User: The target is a bacterial transcriptional activator domain-containing protein from Odoribacter, possibly a single domain of it.

Target sequence: MRKEIQEWIEKGNRTEAVRLLEEWVGKHPADEEEWLLLGELLYADGKMTEALNKFNTVLRLNPDHRKAANYVVMINNILGYYCKDMFNP

Starting minibinder: SIMLRFIVAALKKMTLPEVKKHLDAVQDRIAELVRNGAKTEEDREELKLYLQLFPHVLDRIEELEAQQ

In silico complex, binder last:
Amino acid sequence: MRKEIQEWIEKGNRTEAVRLLEEWVGKHPADEEEWLLLGELLYADGKMTEALNKFNTVLRLNPDHRKAANYVVMINNILGYYCKDMFNP
Amino acid sequence: SIMLRFIVAALKKMTLPEVKKHLDAVQDRIAELVRNGAKTEEDREELKLYLQLFPHVLDRIEELEAQQ
Repeated sequence: MRKEIQEWIEKGNRTEAVRLLEEWVGKHPADEEEWLLLGELLYADGKMTEALNKFNTVLRLNPDHRKAANYVVMINNILGYYCKDMFNP
Repeated sequence: SIMLRFIVAALKKMTLPEVKKHLDAVQDRIAELVRNGAKTEEDREELKLYLQLFPHVLDRIEELEAQQ
């Protein structure tokens, strides 16, 4: 689908792929598949809060998107335990 | 990693119900490791493995559902 972005990922330059995707979704905000890919790249970088934001955007565009929903559940569970540990030592 | 590659290959042999059960197990194990703080190097490596595995399990479910 997005062959240019895939080429950057294959070269190991995830930073450039993220930059290009951020530009793309800014110009095409209803393109849920590119929001999903952006979320997946941020997830691979370990940026869980940023990835969550993108997956929630996917769900806003398509509430029945199963893949994004599964990511959101998993990430919220992770973030919930971190916040719980901070507030309940 | 070599372990991740073997697990991903095993996913290709699973039925849809088996992969869905595997997803639940992966989510449960991730939650357990995070709750326990992943204090040993073995726990941290296991958590890393499962976080890497999670997208592959989701992709496989999507593939199998598309075949129905």

Where does the binder sit?

Expert: Its second and third helices lie against a helical face of the target. On helix 2, binder I30 meets target I78, while V34 and R35 meet target Y81. On helix 3, binder L51, F54, P55 and L58 cover target Y43, K67, N70, Y71 and M74, and binder D59 forms a salt bridge with K67. Nothing here is measured: the structures and all effects on binding are computed predictions.

User: The first round is I30V, shortening the binder side chain that rests on target I78. What happens?

Expert: Predicted affinity rises sharply, and this becomes the running best. V30 sits against target M74, while binder Q27 gains a hydrogen bond to the backbone of target N70 and contact with V73. Valine is still branched and hydrophobic but one carbon smaller, which may let helix 2 settle closer.

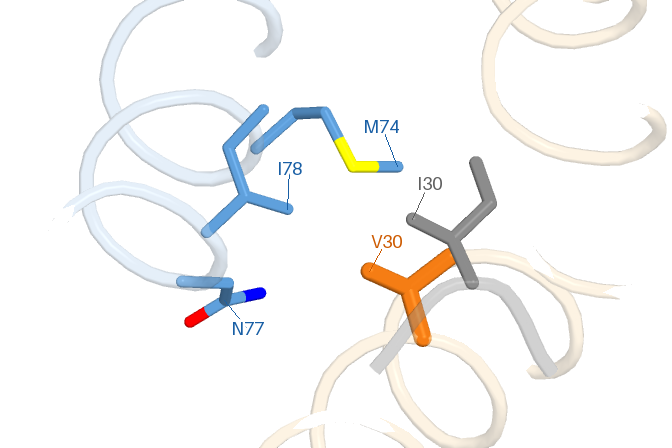
I30V near target M74, N77 and I78, with the old side chain gray, the new one orange and target residues blue. Each close-up shows one of several predicted models, with close polar atoms joined by dashes; the text follows the consensus of the predictions, so the two can differ.

User: Binder V34 now touches target I78 and Y81. How does V34A do?

Expert: It ranks about the same, so valine stays. A34 contacts target N77 and makes a backbone hydrogen bond to K84, while binder L51 loses target M74. The gains and losses may cancel.

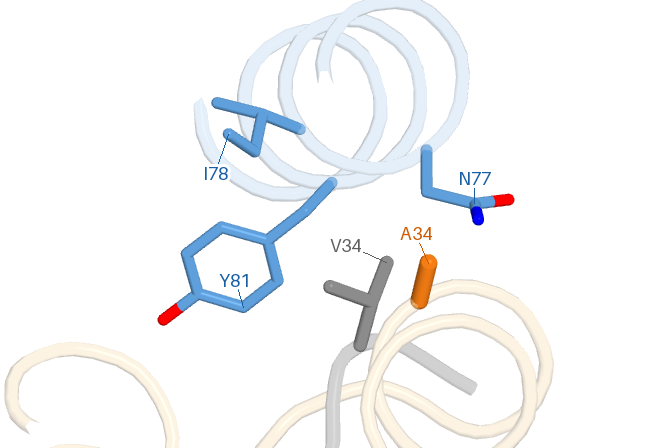
V34A beside target N77, I78 and Y81.

User: What about V30M, replacing the valine against target M74?

Expert: It comes out far behind in the prediction. The binder has no reliable placement, so contacts cannot explain the result. Methionine may be too long for a spot that suits valine.

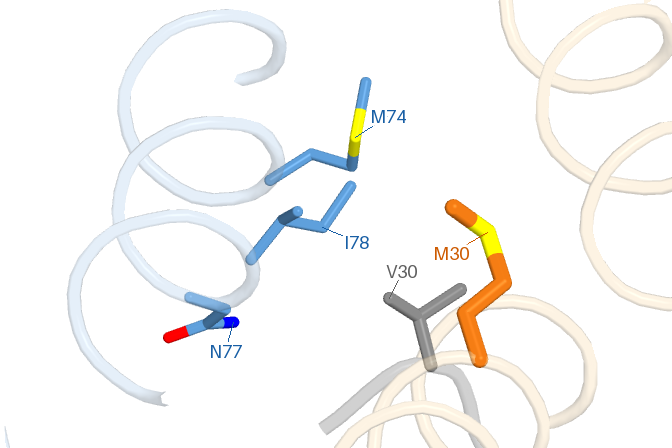
V30M with target M74, N77 and I78.

User: And V30W, at that same contact with M74?

Expert: This ranks far worse, again with an uncertain pose, and V30 is kept. Valine beats isoleucine, methionine and tryptophan, which suggests that room here is limited.

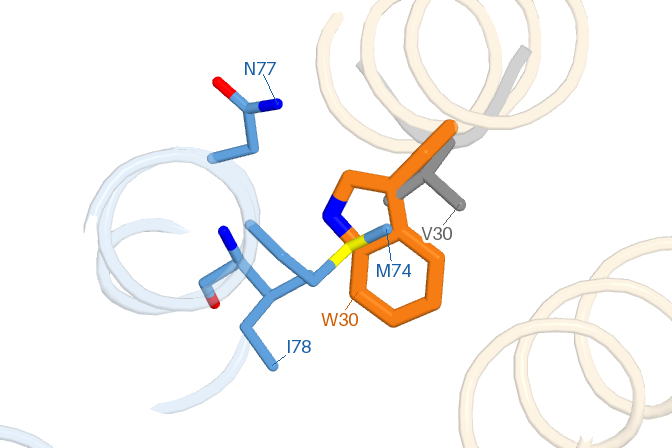
V30W laid onto the earlier design's pose, near target M74, N77 and I78.

User: Binder R44, on helix 3, only grazes target Y81. What does R44W do?

Expert: The modelled interaction gets much weaker. Tryptophan does lie against Y81, so the contacts don't account for the drop. Trading a charged, flexible side chain for a bulky ring may be costly at the interface's edge.

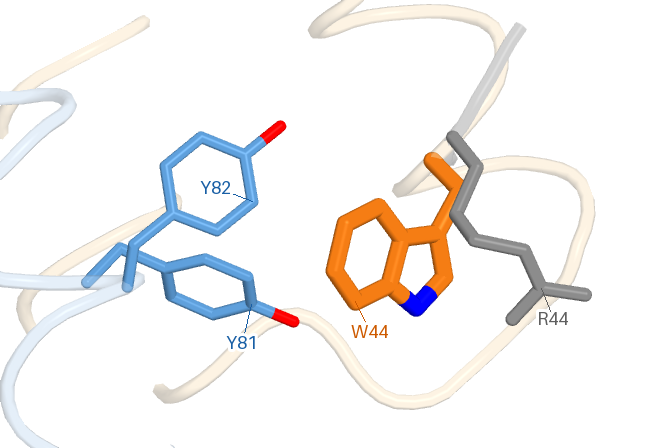
R44W beside target Y81 and Y82.

User: Binder L23, on helix 2, brushes target N70. How does L23S fare?

Expert: It is expected to reduce affinity greatly. Serine has no lasting target contact, and binder Q27 loses both its hydrogen bond to N70 and its contact with target V73. Leucine may help position this stretch of helix despite touching so little.

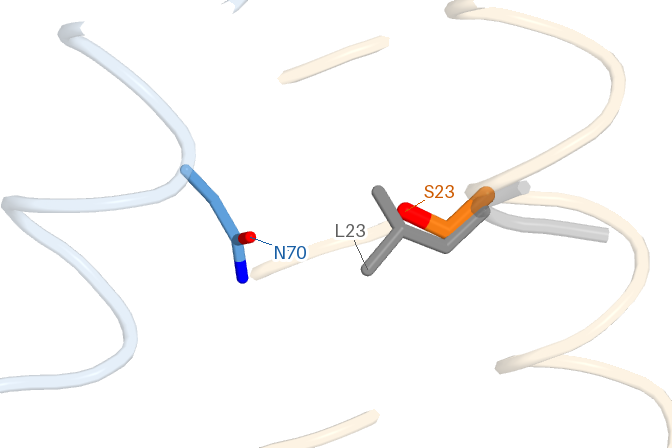
L23S near target N70.

User: What if V34K replaces the valine lying on target I78 and Y81?

Expert: It ranks better and joins I30V in the running best. K34 lies along target N77, G80 and Y81. Binder Q27 also gains target M74, binder L33 reaches Y81, and binder L47 reaches target Y82. Lysine's long carbon stem probably covers this surface while its charged tip stays in polar surroundings.

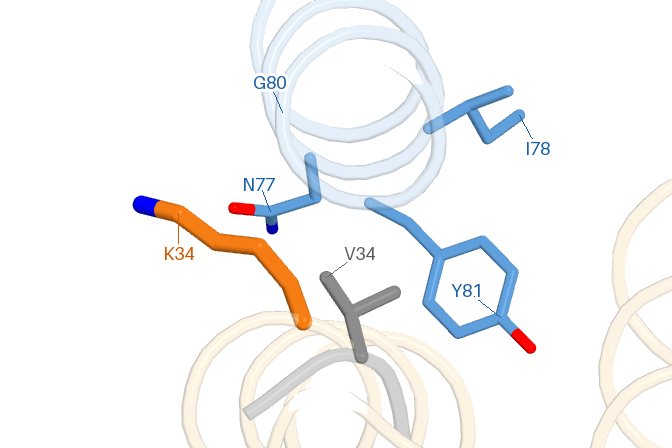
V34K among target N77, I78, G80 and Y81.

User: How about L23R, at the leucine that skims target N70?

Expert: Predicted affinity falls, so leucine stays. Arginine makes fuller contact with N70, but contacts shift along helix 2. Binder Q27 and A31 engage target N77, and binder K34 trades N77 for I78, while the Q27 contact with M74 and the L33 contact with Y81 disappear. That rearrangement may cost more than it supplies.

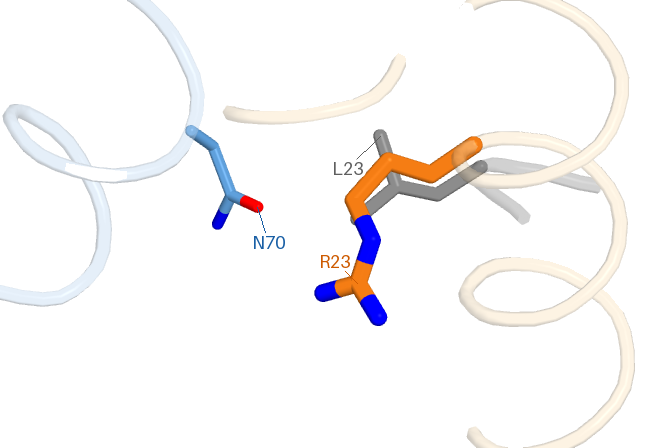
L23R beside target N70.

User: Binder K34 runs along target N77, G80 and Y81. What comes of K34L?

Expert: The design ranks far worse. Leucine touches N77, I78 and Y81 but misses G80. Binder L51 regains target M74, yet Q27 loses its N70 bond and M74 contact, and L33 leaves Y81. Since lysine also beats valine, which alanine roughly matches, reach and a polar tip seem more useful here than hydrophobicity alone.

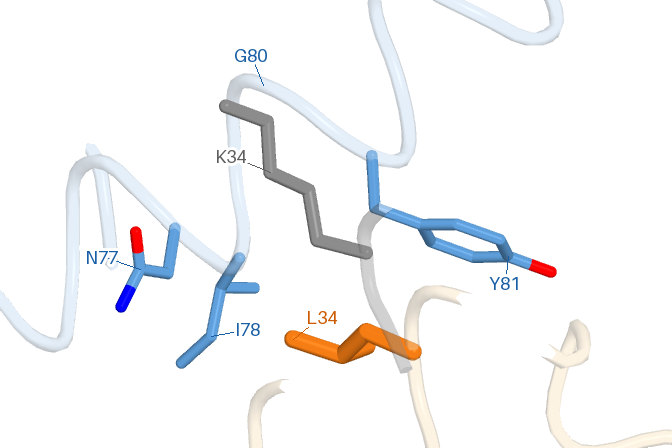
K34L with target N77, I78, G80 and Y81.

User: Binder N36 sits in a loop without any consistent target contact. What does N36Y change?

Expert: Predicted affinity is essentially unchanged, and the replacement is not kept. Tyrosine only brushes target K84, probably too little to matter.

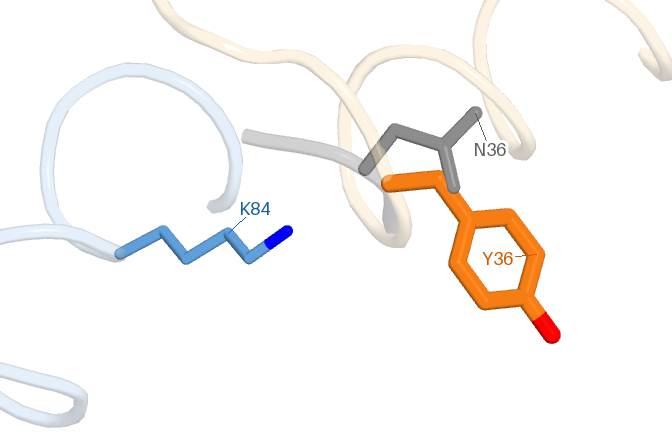
N36Y near target K84.

User: Binder A31, on helix 2, lightly touches target N77. What happens with A31I?

Expert: The modelled interaction becomes far weaker. Isoleucine presses against N77, and binder K34 gains contact with target I78 and a hydrogen bond to its backbone. However, Q27 loses its N70 bond and M74 contact, and L33 loses Y81. The branched side chain may nudge helix 2 out of position.

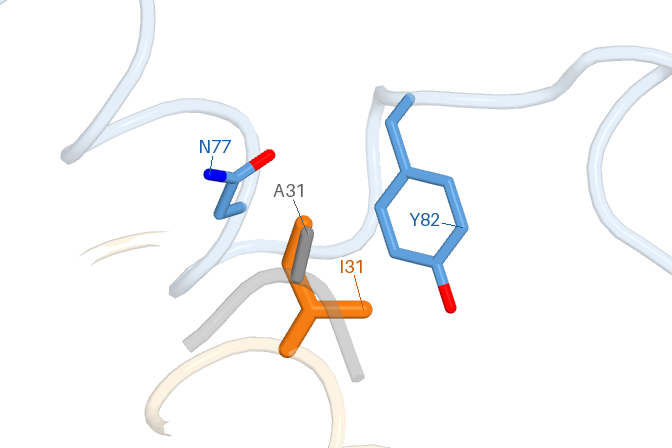
A31I with target N77 and Y82.

User: And A31T, putting a hydroxyl at that light contact with N77?

Expert: It also lands far behind in the prediction. Threonine hydrogen-bonds to N77, but the Q27 bond to N70 and the L33 contact with Y81 go, and binder L51 trades packing against target Y43 for M74. Threonine and isoleucine both branch right beside the backbone, which may fit poorly at this point in the helix.

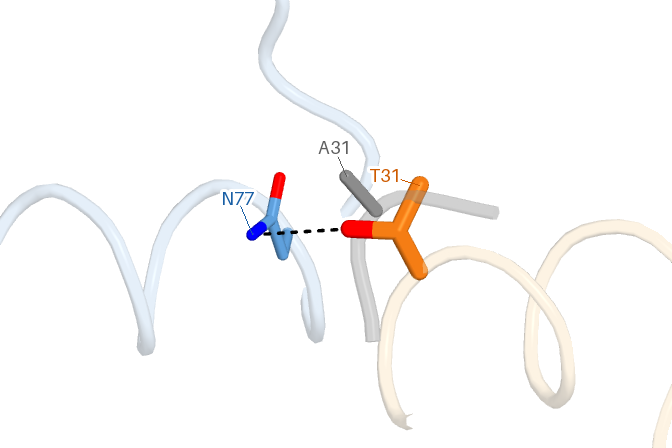
A31T beside target N77.

User: Binder Q27 bonds to the backbone of target N70 and leans on M74. How does Q27M rank?

Expert: Far worse. Methionine contacts target V73 and M74, but its side chain cannot donate that hydrogen bond. Binder L33 and L47 also lose target Y81, and K34 loses G80. Glutamine's amide probably anchors the helix in a way that hydrophobic contact cannot.

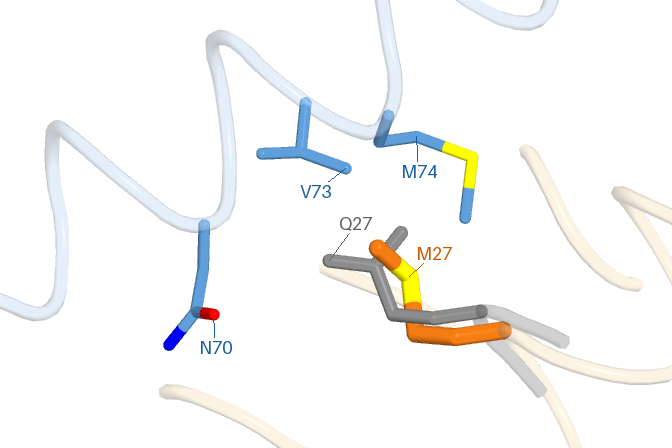
Q27M among target N70, V73 and M74.

User: What does L23Y do, where leucine just reaches target N70?

Expert: Predicted affinity drops steeply. No dependable pose emerges, so there are no contacts to interpret. The large ring may be hard to accommodate.

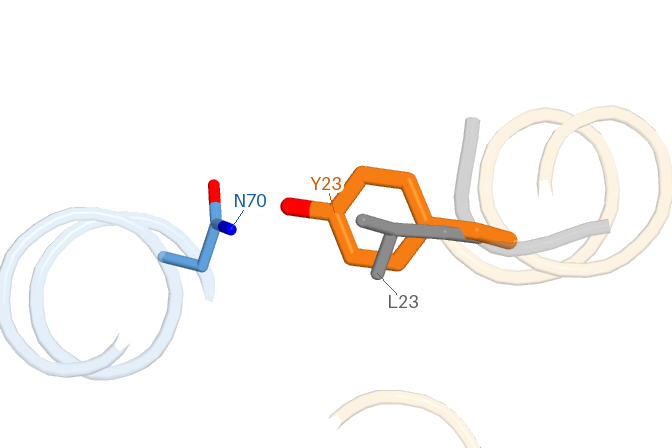
L23Y near target N70.

User: On helix 3, binder L51 contacts target Y43, M48 and I78, with a backbone hydrogen bond to Y43. What about L51I?

Expert: It comes out ahead in the prediction, making the running best I30V+V34K+L51I. Isoleucine keeps the hydrogen bond and the contacts with Y43 and I78, but gives up M48. Binder K39 gains a salt bridge with target D85, while binder P55 loses target Y71. The altered shape may shift the binder enough to bring those opposite charges together.

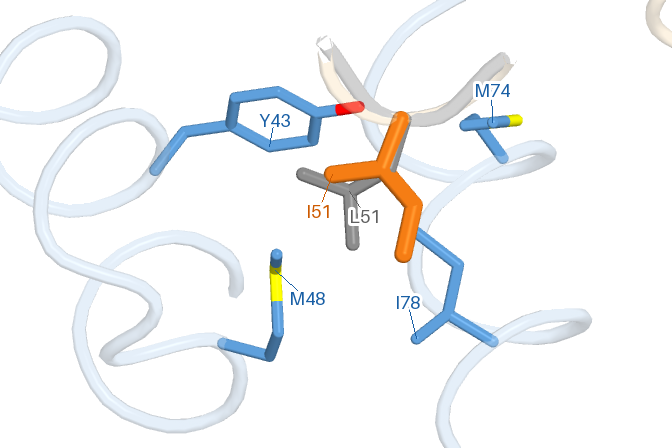
L51I among target Y43, M48, M74 and I78.

User: Binder L58, also on helix 3, rests against target K67, N70 and Y71. What is the effect of L58P?

Expert: A large reduction in affinity is expected. Proline scarcely reaches K67 and N70. On helix 2, Q27 and A31 gain target N77 and V30 gains I78, but L33 and K34 lose Y81, and K34 also leaves N77. Proline lacks the backbone hydrogen that a helix needs, so it probably distorts helix 3 as well as removing leucine's packing.

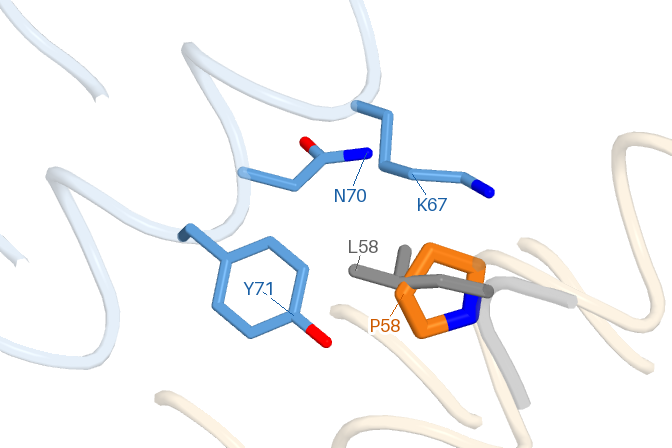
L58P with target K67, N70 and Y71.

User: How does A31Y fare, at the alanine grazing target N77?

Expert: It draws level in the prediction, so alanine stays. Tyrosine lies against N77, while the K39 salt bridge with D85 is lost. Tolerance of so large a ring suggests that branching near the backbone, more than size, is the trouble with isoleucine and threonine.

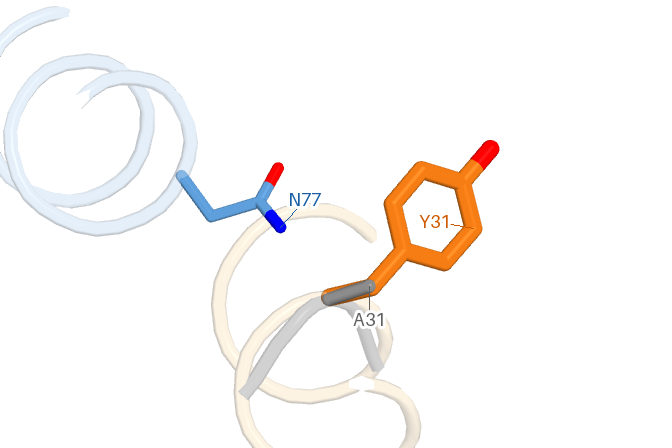
A31Y beside target N77.

User: And L23H, replacing leucine's faint contact with target N70?

Expert: The modelled interaction is about as strong as before, and leucine is retained. Histidine meets N70 more fully, but the K39 salt bridge is lost, perhaps offsetting that. With serine, arginine and tyrosine all behind, a medium-sized side chain appears to suit this position.

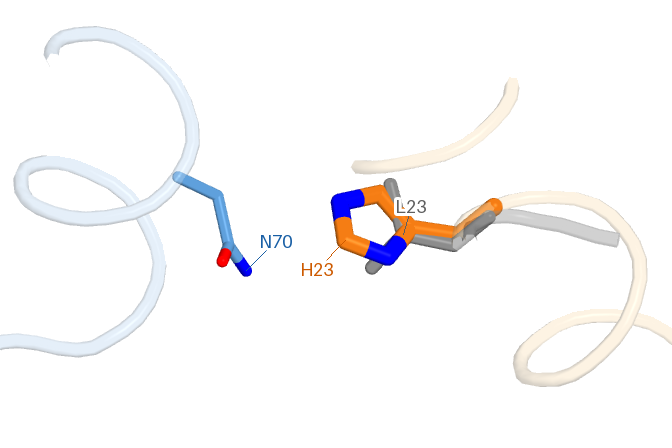
L23H near target N70.

User: Which design is best overall?

Expert: I30V+V34K+L51I, which ranks far better than the start and has a confidently predicted interface.

Final sequence: SIMLRFIVAALKKMTLPEVKKHLDAVQDRVAELKRNGAKTEEDREELKLYIQLFPHVLDRIEELEAQQ

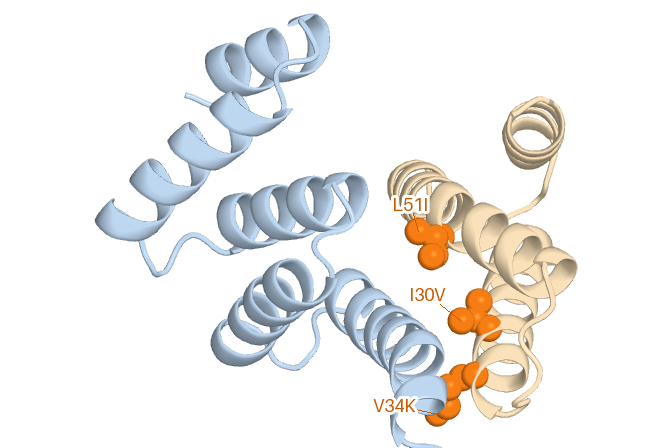
The whole final complex, with the target pale blue, the binder pale orange and the side chains of I30V+V34K+L51I as orange spheres.

User: What does this target want from a binder?

Expert: The predictions favor two helices covering a hydrophobic patch around target Y43, Y71, M74, I78 and Y81, with polar contacts at its edges. On binder helix 2, they favor glutamine at 27 to bond with the backbone of target N70, a compact valine at 30 against M74, and lysine at 34, which spans N77, G80 and Y81 and hydrogen-bonds to N77. Binder L33 adds contact with Y81.

On helix 3, they favor isoleucine at 51 against target Y43 and I78, and leucine at 58 against K67, N70 and Y71. Binder L47, F54 and P55 extend the hydrophobic surface. Salt bridges link binder K39 to target D85, and binder D59 and E62 to target K67, though no round tests these supporting positions.

The predictions argue against anything larger than valine at 30, branching beside the backbone at 31, methionine at 27, leucine at 34, tryptophan at 44 and proline at 58. Position 23 does best with leucine or histidine. A new local contact often brings no predicted benefit when established contacts elsewhere are lost with it.